# Mutating a minibinder against a DUF721 domain-containing protein

The target was the DUF721 domain-containing protein from *Dissulfuribacter thermophilus*.

Target sequence: MTERRPGWSRNFSQAIIWKKWSEVVGEPVSHNAWPERIVGTELLIVRVSDAVWMQQLFLERFKILQQLNSHLPPEAKLKEIRFIQGDVKELKARSKDKRDSYRPNYDNVPEELKERAKVLVSGVRDPELRQRLERVYLAYKLRMLKLNQAKYS

Starting binder: QKKLIKMIDMLEDVLVAAKFGGEEEALKSGVSPYIKYLYRFSPEMIKEVEEYSSPNNKELIKFLNKVIKELYEYAKSQ

Backbone model:
């Protein structure tokens, strides 16, 4: 008596979840939320870096589920997504290429912009908050430079 | 403070990802909810930044309001 399994077994079909994750949620989300495992055949566990990201992803969970399921055959469809808090960088390092960074190298930004960022945030008393607000300023300026290049190209 | 830091990190992530034109529909869909979240809670975030700043840090506050408004208008135009 031979046991029969489909050539598109749920386990193989569900591997596409990891391949499509960044497309479904976008690059910034994928750096802060990553699929960890599937429990049973229908529950996706997603690791999320912090409570703020968890709150937003919880609000979007049905949309995310629907978009993931659009890539899955009927027998592989998920019924639920749950979020757990944990170290997303560690999880991604175990599963894939460590060079999946989307942030620019701020060291290459002109020194004038770095100085303006420091002046802008100089009144912020917390060093960690100050450093992060510097990065926000630099990210904004780099975005605006790209917008101007697209406008004149 | 941890919540504030995470919101600032989210703003950086969104600014980097809210690139011009060339984004996939799925990528834009992944970003728009976070832009809406940032916009909705920006008064609370900015008030908290003020609490960690000197009383006359008006340029930083004006910058944050401007950036979040611009991102919101970007998300609406998509």
């Amino acid at each position: 008596m031979t046991e029969r399994r489909p050539g598109w077994s749920r386990n193989f079909s569900q591997a596409i979840i990891w391949k499509k994750w960044s497309e479904v949620v976008g690059e910034p989300v994928s750096h802060n939320a990553w699929p960890e495992r599937i429990v049973g055949t229908e529950l996706l566990i997603v690791r999320v870096s912090d409570a703020v990201w968890m709150q937003q992803l919880f609000l979007e969970r049905f949309k995310i589920l629907q978009q993931l399921n659009s890539h899955l055959p009927p027998e592989a469809k998920l019924k639920e997504i749950r979020f757990i808090q944990g170290d997303v960088k560690e999880l991604k390092a175990r599963s894939k290429d460590k060079r999946d960074s989307y942030r620019p190298n701020y060291d290459n930004v002109p020194e004038e912009l770095k100085e303006r960022a420091k002046v802008l945030v100089s009144g912020v008393r917390d060093p960690e908050l100050r450093q992060r607000l510097e990065r926000v300023y630099l990210a904004y300026k780099l975005r605006m430079l790209k917008l101007n290049q697209a406008k004149y190209s | 403070q941890k919540k504030l830091i995470k919101m600032i990190d989210m703003l950086e992530d969104v600014l980097v990802a809210a690139k011009f034109g060339g984004e996939e529909e799925a990528l834009k869909s992944g970003v728009s909810p976070y832009i809406k979240y940032l916009y909705r809670f920006s008064p609370e975030m900015i008030k908290e930044v003020e609490e960690y700043s000197s009383p006359n840090n008006k340029e930083l506050i004006k910058f944050l309001n401007k950036v979040i408004k611009e991102l919101y208008e970007y998300a609406k135009s998509q």

All structures and binding outcomes here were computed, with no experimental measurements behind them.

## Binder helices 1 and 2

The first mutant combined Lys6Arg and Tyr52Leu, and it outperformed the starting binder in silico. Lys6, on helix 1, had no stable partner, whereas the arginine lay against target Ser70 and His71, plausibly helped by its broad guanidinium group. On helix 2, Leu52 preserved both of the tyrosine's interactions, a main-chain hydrogen bond with target Arg125 and packing against target Leu129. The contacts pointed to Arg6, although neither mutation was tested alone. Both were carried forward in the current lead.

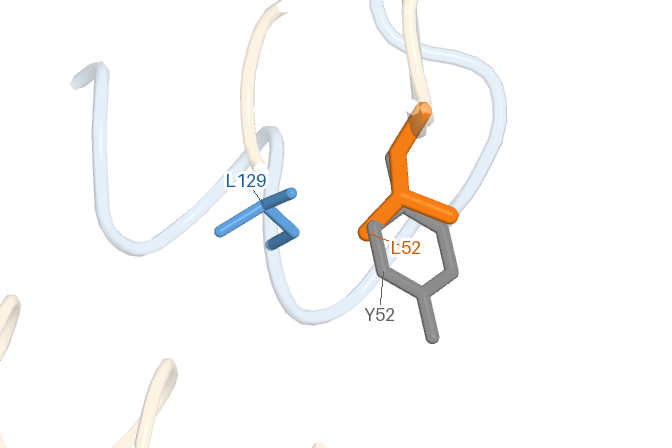
Tyr52Leu beside target Leu129, with the old binder overlaid on the new pose, the old side chain gray, the new one orange and the target blue. In every panel, a dashed line is a polar contact in that particular model; the text counts only contacts that most of the models share.

With Ala18Leu and Lys28Glu, predicted affinity decreased sharply. Ala18 had only grazed target Arg143; the leucine pressed against it, and the binder shifted. Position 28 made no lasting contact with either charge. Added bulk or the charge reversal could have displaced the binder.

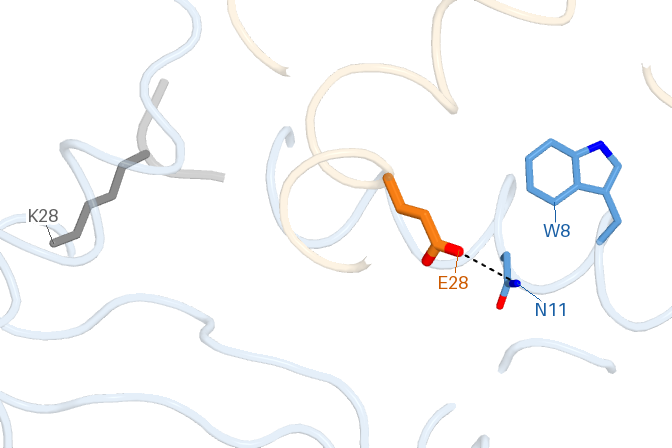
Lys28Glu near target Trp8 and Asn11, with the old binder overlaid on the new pose.

The Tyr34Glu and Tyr37Leu mutant underperformed the current lead in silico. On helix 2, Tyr34 had nestled among target Phe12, Ser13, Leu72, Pro73 and Ala76, hydrogen-bonding to the serine, while Tyr37 rested on target Pro73 and Pro74. Glutamate retained only the phenylalanine contact, leucine retained none, and the pose moved. Aromatic rings probably suited this proline-rich surface better, and new contacts from binder Lys19 to target Leu142 and Lys146 did not compensate.

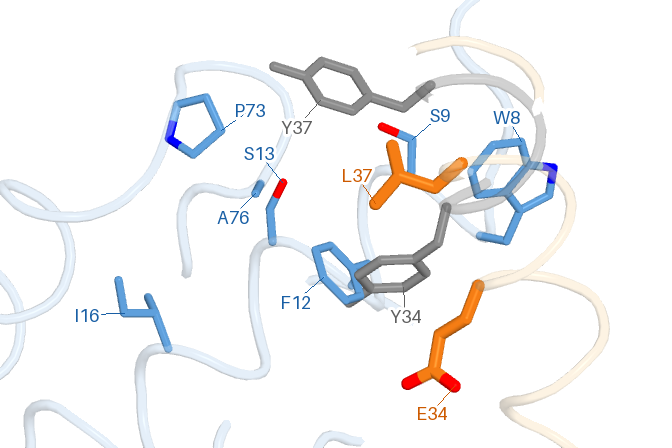
Tyr34Glu and Tyr37Leu with target Phe12, Ser13, Pro73 and Ala76.

Pairing Tyr34Thr with Leu64Trp also decreased predicted affinity. Threonine held none of the tyrosine's partners, while Trp64 on helix 3 still met target Leu133. The binder shifted, losing packing between its Ile5 and target Leu129 and between its Asp9 and target Arg132. Removal of the Tyr34 ring was again a likely cause, though the bulky tryptophan may have contributed.

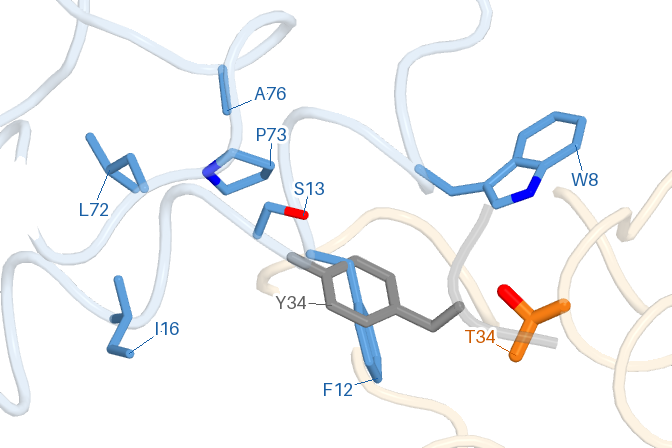
Tyr34Thr among target Phe12, Ser13, Leu72, Pro73 and Ala76.

## Polar contacts and the surface around target Phe12

Glu12Asp with Ala18Ser left predicted affinity essentially unchanged, and neither was kept. The shorter acid maintained the salt bridge to target Arg135 but gave up packing against it, along with a hydrogen bond to target Tyr106. Ser18 gained a hydrogen bond to target Arg143, which binder Lys19 now also touched, and binder Leu27 reached target Phe12 and Tyr102. These gains may have offset the losses.

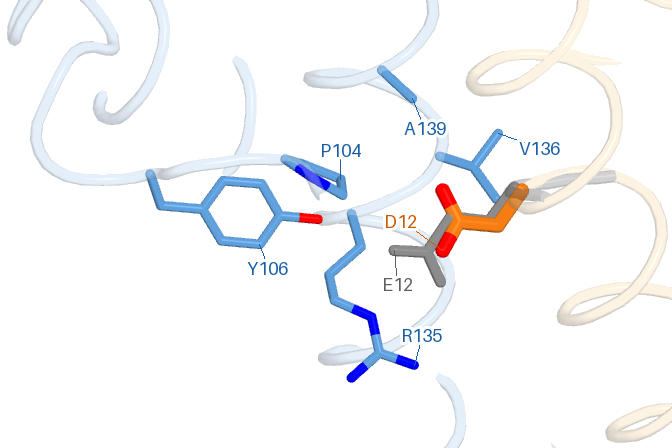
Glu12Asp with target Tyr106 and Arg135.

Next came Pro33Val and Glu70Leu, which together underperformed in silico. Pro33 had sat lightly against target Pro73 and Glu75, whereas valine met target Phe12 in an altered pose. Leu70, unable to hydrogen-bond through its side chain, lost the glutamate's hold on target Tyr140. New contacts formed with target Asn11 and Arg143, but binder Leu52 came away from target Arg125 and Leu129. Either the proline's backbone constraint or the glutamate's hydrogen bond may have helped seat the binder.

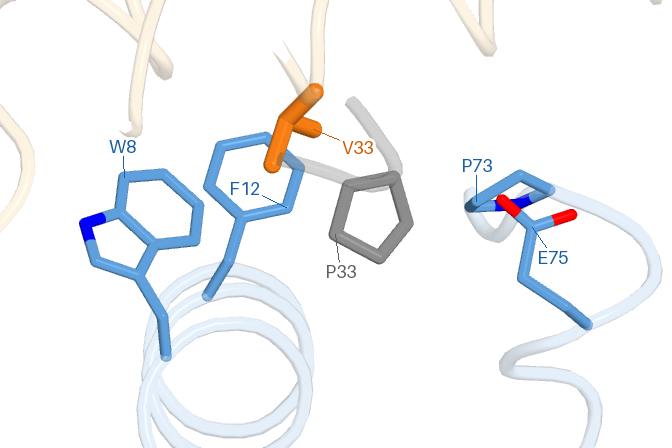
Pro33Val near target Phe12, Pro73 and Glu75.

A mutant carrying Val31Ala and Leu52Ser roughly matched the current lead in silico, without replacing it. Alanine only brushed target Phe12, where valine had packed. Serine lost contact with target Leu129 but preserved the main-chain hydrogen bond to target Arg125, suggesting that the backbone mattered more than the side chain at position 52.

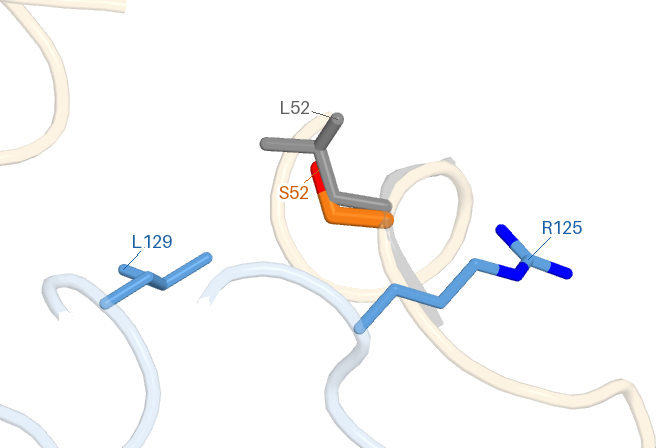
Leu52Ser beside target Arg125 and Leu129.

Predicted affinity held steady with Asp13Gln and Lys28His, so the current lead stayed. On helix 1, Asp13 had touched target Ile16 and formed a salt bridge with target Lys19. Glutamine lay against both and hydrogen-bonded to the lysine, apparently an adequate substitute. Position 28 remained unengaged, and binder Asp9 lost its packing against target Arg132 at no evident cost.

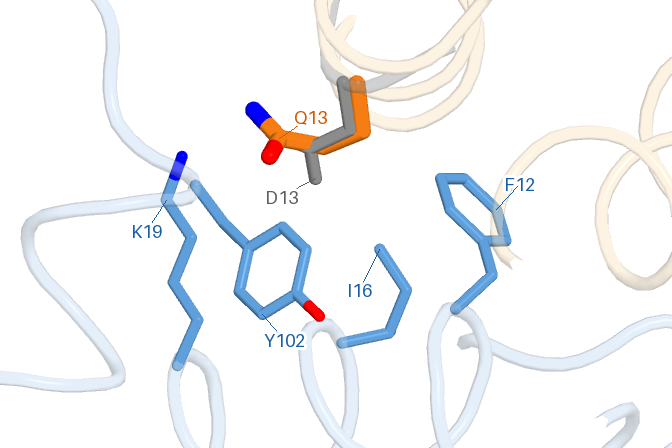
Asp13Gln with target Ile16 and Lys19.

Asp13Ala and Lys28Arg likewise performed on a par with the current lead in silico and were not retained. Alanine exchanged the aspartate's partners for target Phe12, Arg28 found no partner, and binder Lys19 picked up target Leu142. The salt bridge at position 13 therefore looked dispensable.

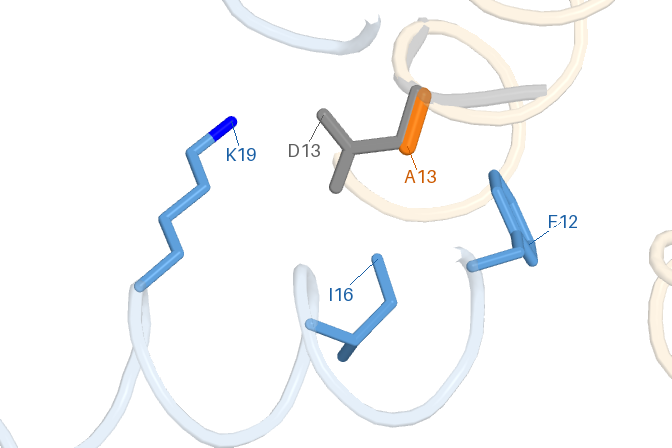
Asp13Ala with target Phe12, Ile16 and Lys19.

Combining Glu12Lys and Val31Arg produced a large decrease in predicted affinity. Lys12 still lay against target Arg135, but the salt bridge and the hydrogen bond to target Tyr106 were gone, and Arg31 lost target Phe12. As the binder moved, its Asp9 also lost a salt bridge to target Arg135, while its Leu60 gained target Leu133. Charge repulsion at position 12 was a reasonable explanation, though a long, charged residue at 31 could also have hurt.

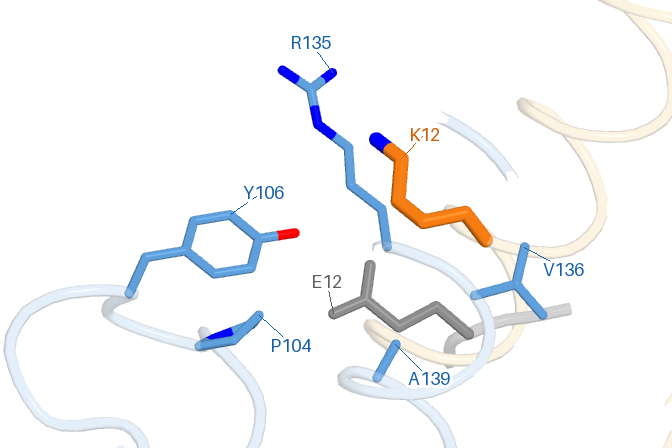
Glu12Lys with target Tyr106 and Arg135.

## Nonpolar contacts along binder helices 3 and 2

The Leu60Val and Tyr74Trp mutant underperformed by a wide margin in silico. On helix 3, Leu60 had packed against target Leu120, and Tyr74 had just reached target Arg143. The mutant could not be placed reliably on the target, so its contacts offered no explanation. Valine's shorter reach and lower helix propensity were possible causes, as was the larger ring at 74.

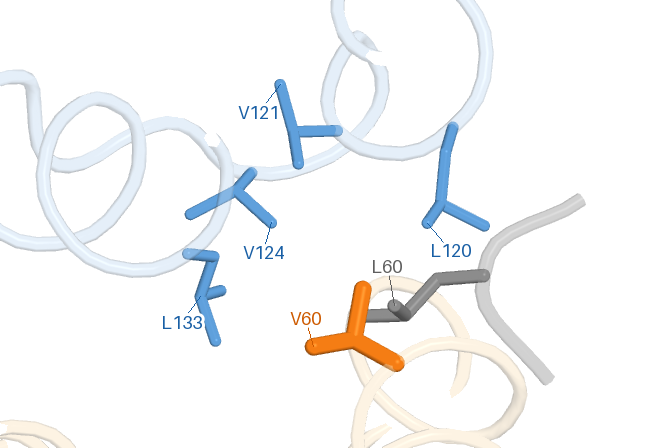
Leu60Val among target Leu120, Val121, Val124 and Leu133.

Predicted affinity also decreased steeply with Glu59Ser and Leu60Asp. Glu59 had only skimmed target Leu120, the packing partner of binder Leu60. Again no dependable binding mode emerged, but a carboxylate facing a nonpolar surface would be costly to desolvate. Both replacements were consistent with a need for leucine at position 60, although neither was tested alone.

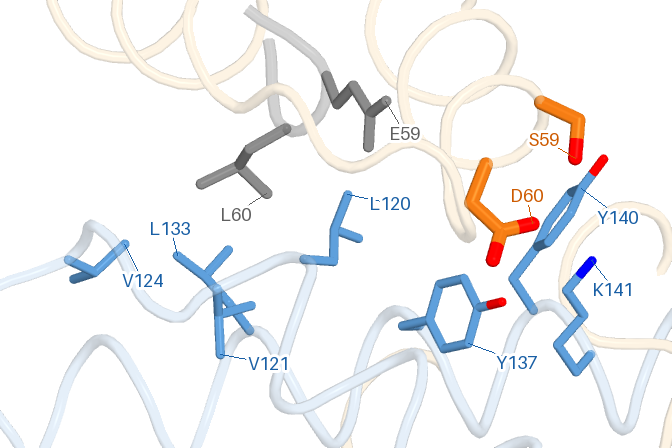
Leu60Asp and Glu59Ser overlaid on the earlier pose, near target Leu120, Leu133 and Tyr137.

Val31Ile together with Pro33Val strongly underperformed in silico. The original helix 2 residues had contacted target Phe12 and, faintly, target Pro73 and Glu75; the mutant's placement was too uncertain to interpret. Pro33Val had now appeared in two unfavorable mutants, hinting at a structural role for proline, though crowding by isoleucine remained possible.

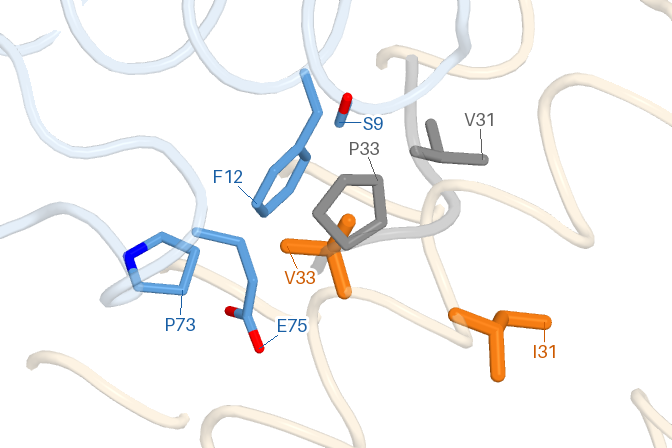
Pro33Val and Val31Ile near target Phe12, Pro73 and Glu75.

## The binder's loops and flanking helices

With Phe20Val and Glu23Asp, predicted affinity increased. Both positions lay in the loop after helix 1, and neither made a persistent target contact before or after mutation. Elsewhere, binder Asp9 merely lost its packing against target Arg132, so the contacts did not explain the gain. Both mutations joined Arg6 and Leu52 in the current lead.

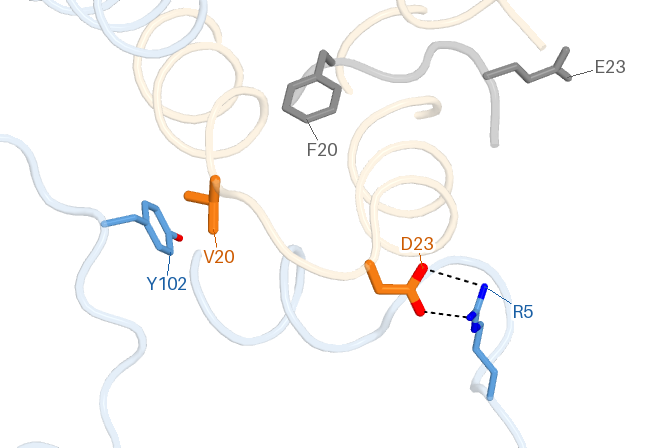
Phe20Val and Glu23Asp with target Arg5 and Tyr102, the old binder overlaid on the new pose.

Adding Ser54Asp and Tyr74Trp made little difference to predicted affinity, and neither was carried forward. In the loop after helix 2, Asp54 kept the main-chain hydrogen bond to target Gly123, added packing there and formed a salt bridge with target Arg125. Desolvation may have cancelled the benefit of that ion pair. Trp74, like tyrosine, only grazed target Arg143, and its tolerance here made Leu60Val the likelier culprit in their earlier pairing.

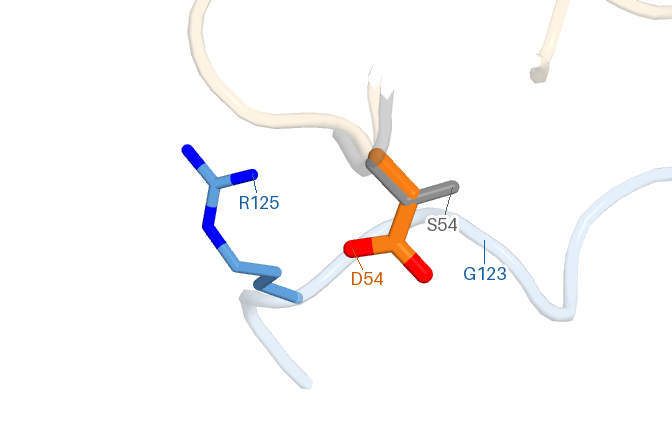
Ser54Asp beside target Gly123 and Arg125.

Ile5Leu and Lys66Phe decreased predicted affinity greatly. Ile5 had fitted against target Glu128, Leu129 and Arg132, while Lys66 had lightly touched target Tyr140. Neither replacement held a contact in the shifted pose. Binder Gln1 also lost its hydrogen bond to target Asp126, and binder Glu70 its packing against target Tyr140. Isoleucine's particular branching may have mattered, but its effect could not be separated from that of the new phenylalanine.

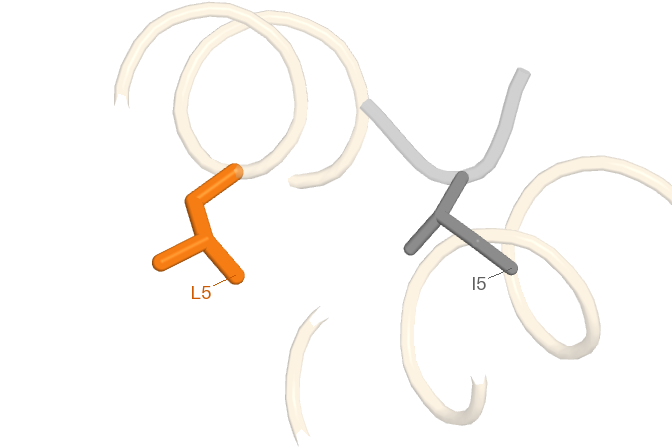
Ile5Leu, with the old binder overlaid on the new pose and no target residue near enough to draw.

The Ala17Tyr and Tyr74Leu mutant heavily underperformed the current lead in silico. Ala17 had sat directly against target Phe12, whereas Tyr74 made only glancing contact with target Arg143. No trustworthy pose was obtained. A tyrosine ring may simply not have fitted where a methyl group had, although Leu74 could have contributed.

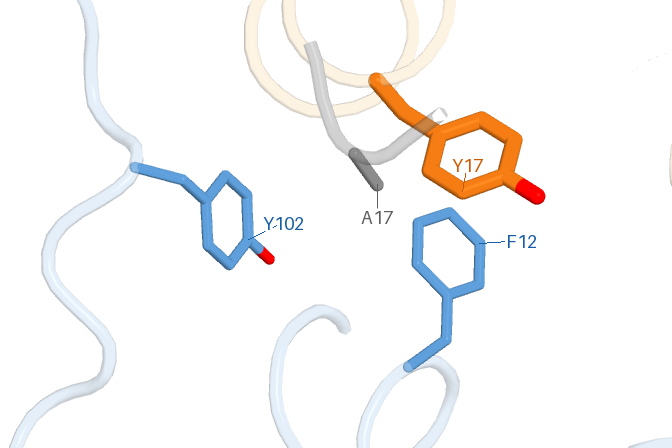
Ala17Tyr overlaid on the earlier pose, near target Phe12 and Tyr102.

## The interface as a whole

The best design carried Lys6Arg, Phe20Val, Glu23Asp and Tyr52Leu. It outperformed the starting binder in silico, with a confidently modelled interface.

Final binder: QKKLIRMIDMLEDVLVAAKVGGDEEALKSGVSPYIKYLYRFSPEMIKEVEELSSPNNKELIKFLNKVIKELYEYAKSQ

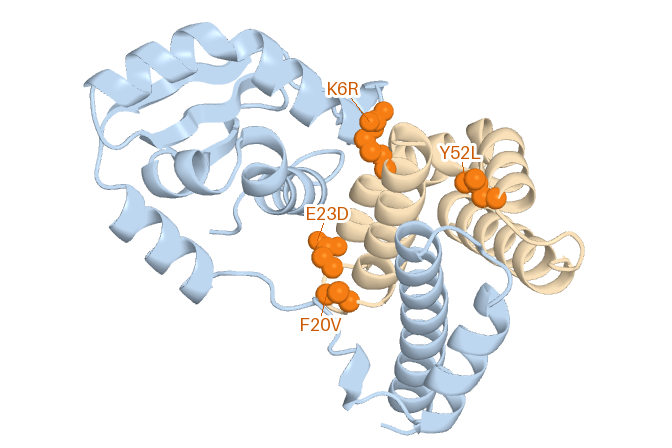
The final complex, with the target pale blue, the binder pale orange and the side chains that differ from the start as orange spheres.

The predictions favored a nonpolar binder face, with Ile5 against target Leu129 and Leu60 against target Leu120. Binder Leu4, Ile8, Leu11, Leu15, Phe63 and Val67 extended this face but were never varied. Beside it, acids at binder positions 9 and 12 paired with target Arg132 and Arg135, with either glutamate or aspartate serving at 12. The preferred designs also kept Pro33 and the aromatic Tyr34 and Tyr37 near target Pro73, Arg6 against target Ser70 and His71, Glu70 bonded to target Tyr140, and backbone hydrogen bonds from residues 51–54 to target Gly123 and Arg125. Binder positions 13 and 52 tolerated quite different side chains.

Because mutations came in pairs, individual preferences remained inferences. On that footing, the predictions favored avoiding positive charge at binder position 12, extra bulk at 17, 18 and 31, short or charged residues at 60, and replacement of Ile5, Pro33 or Tyr34.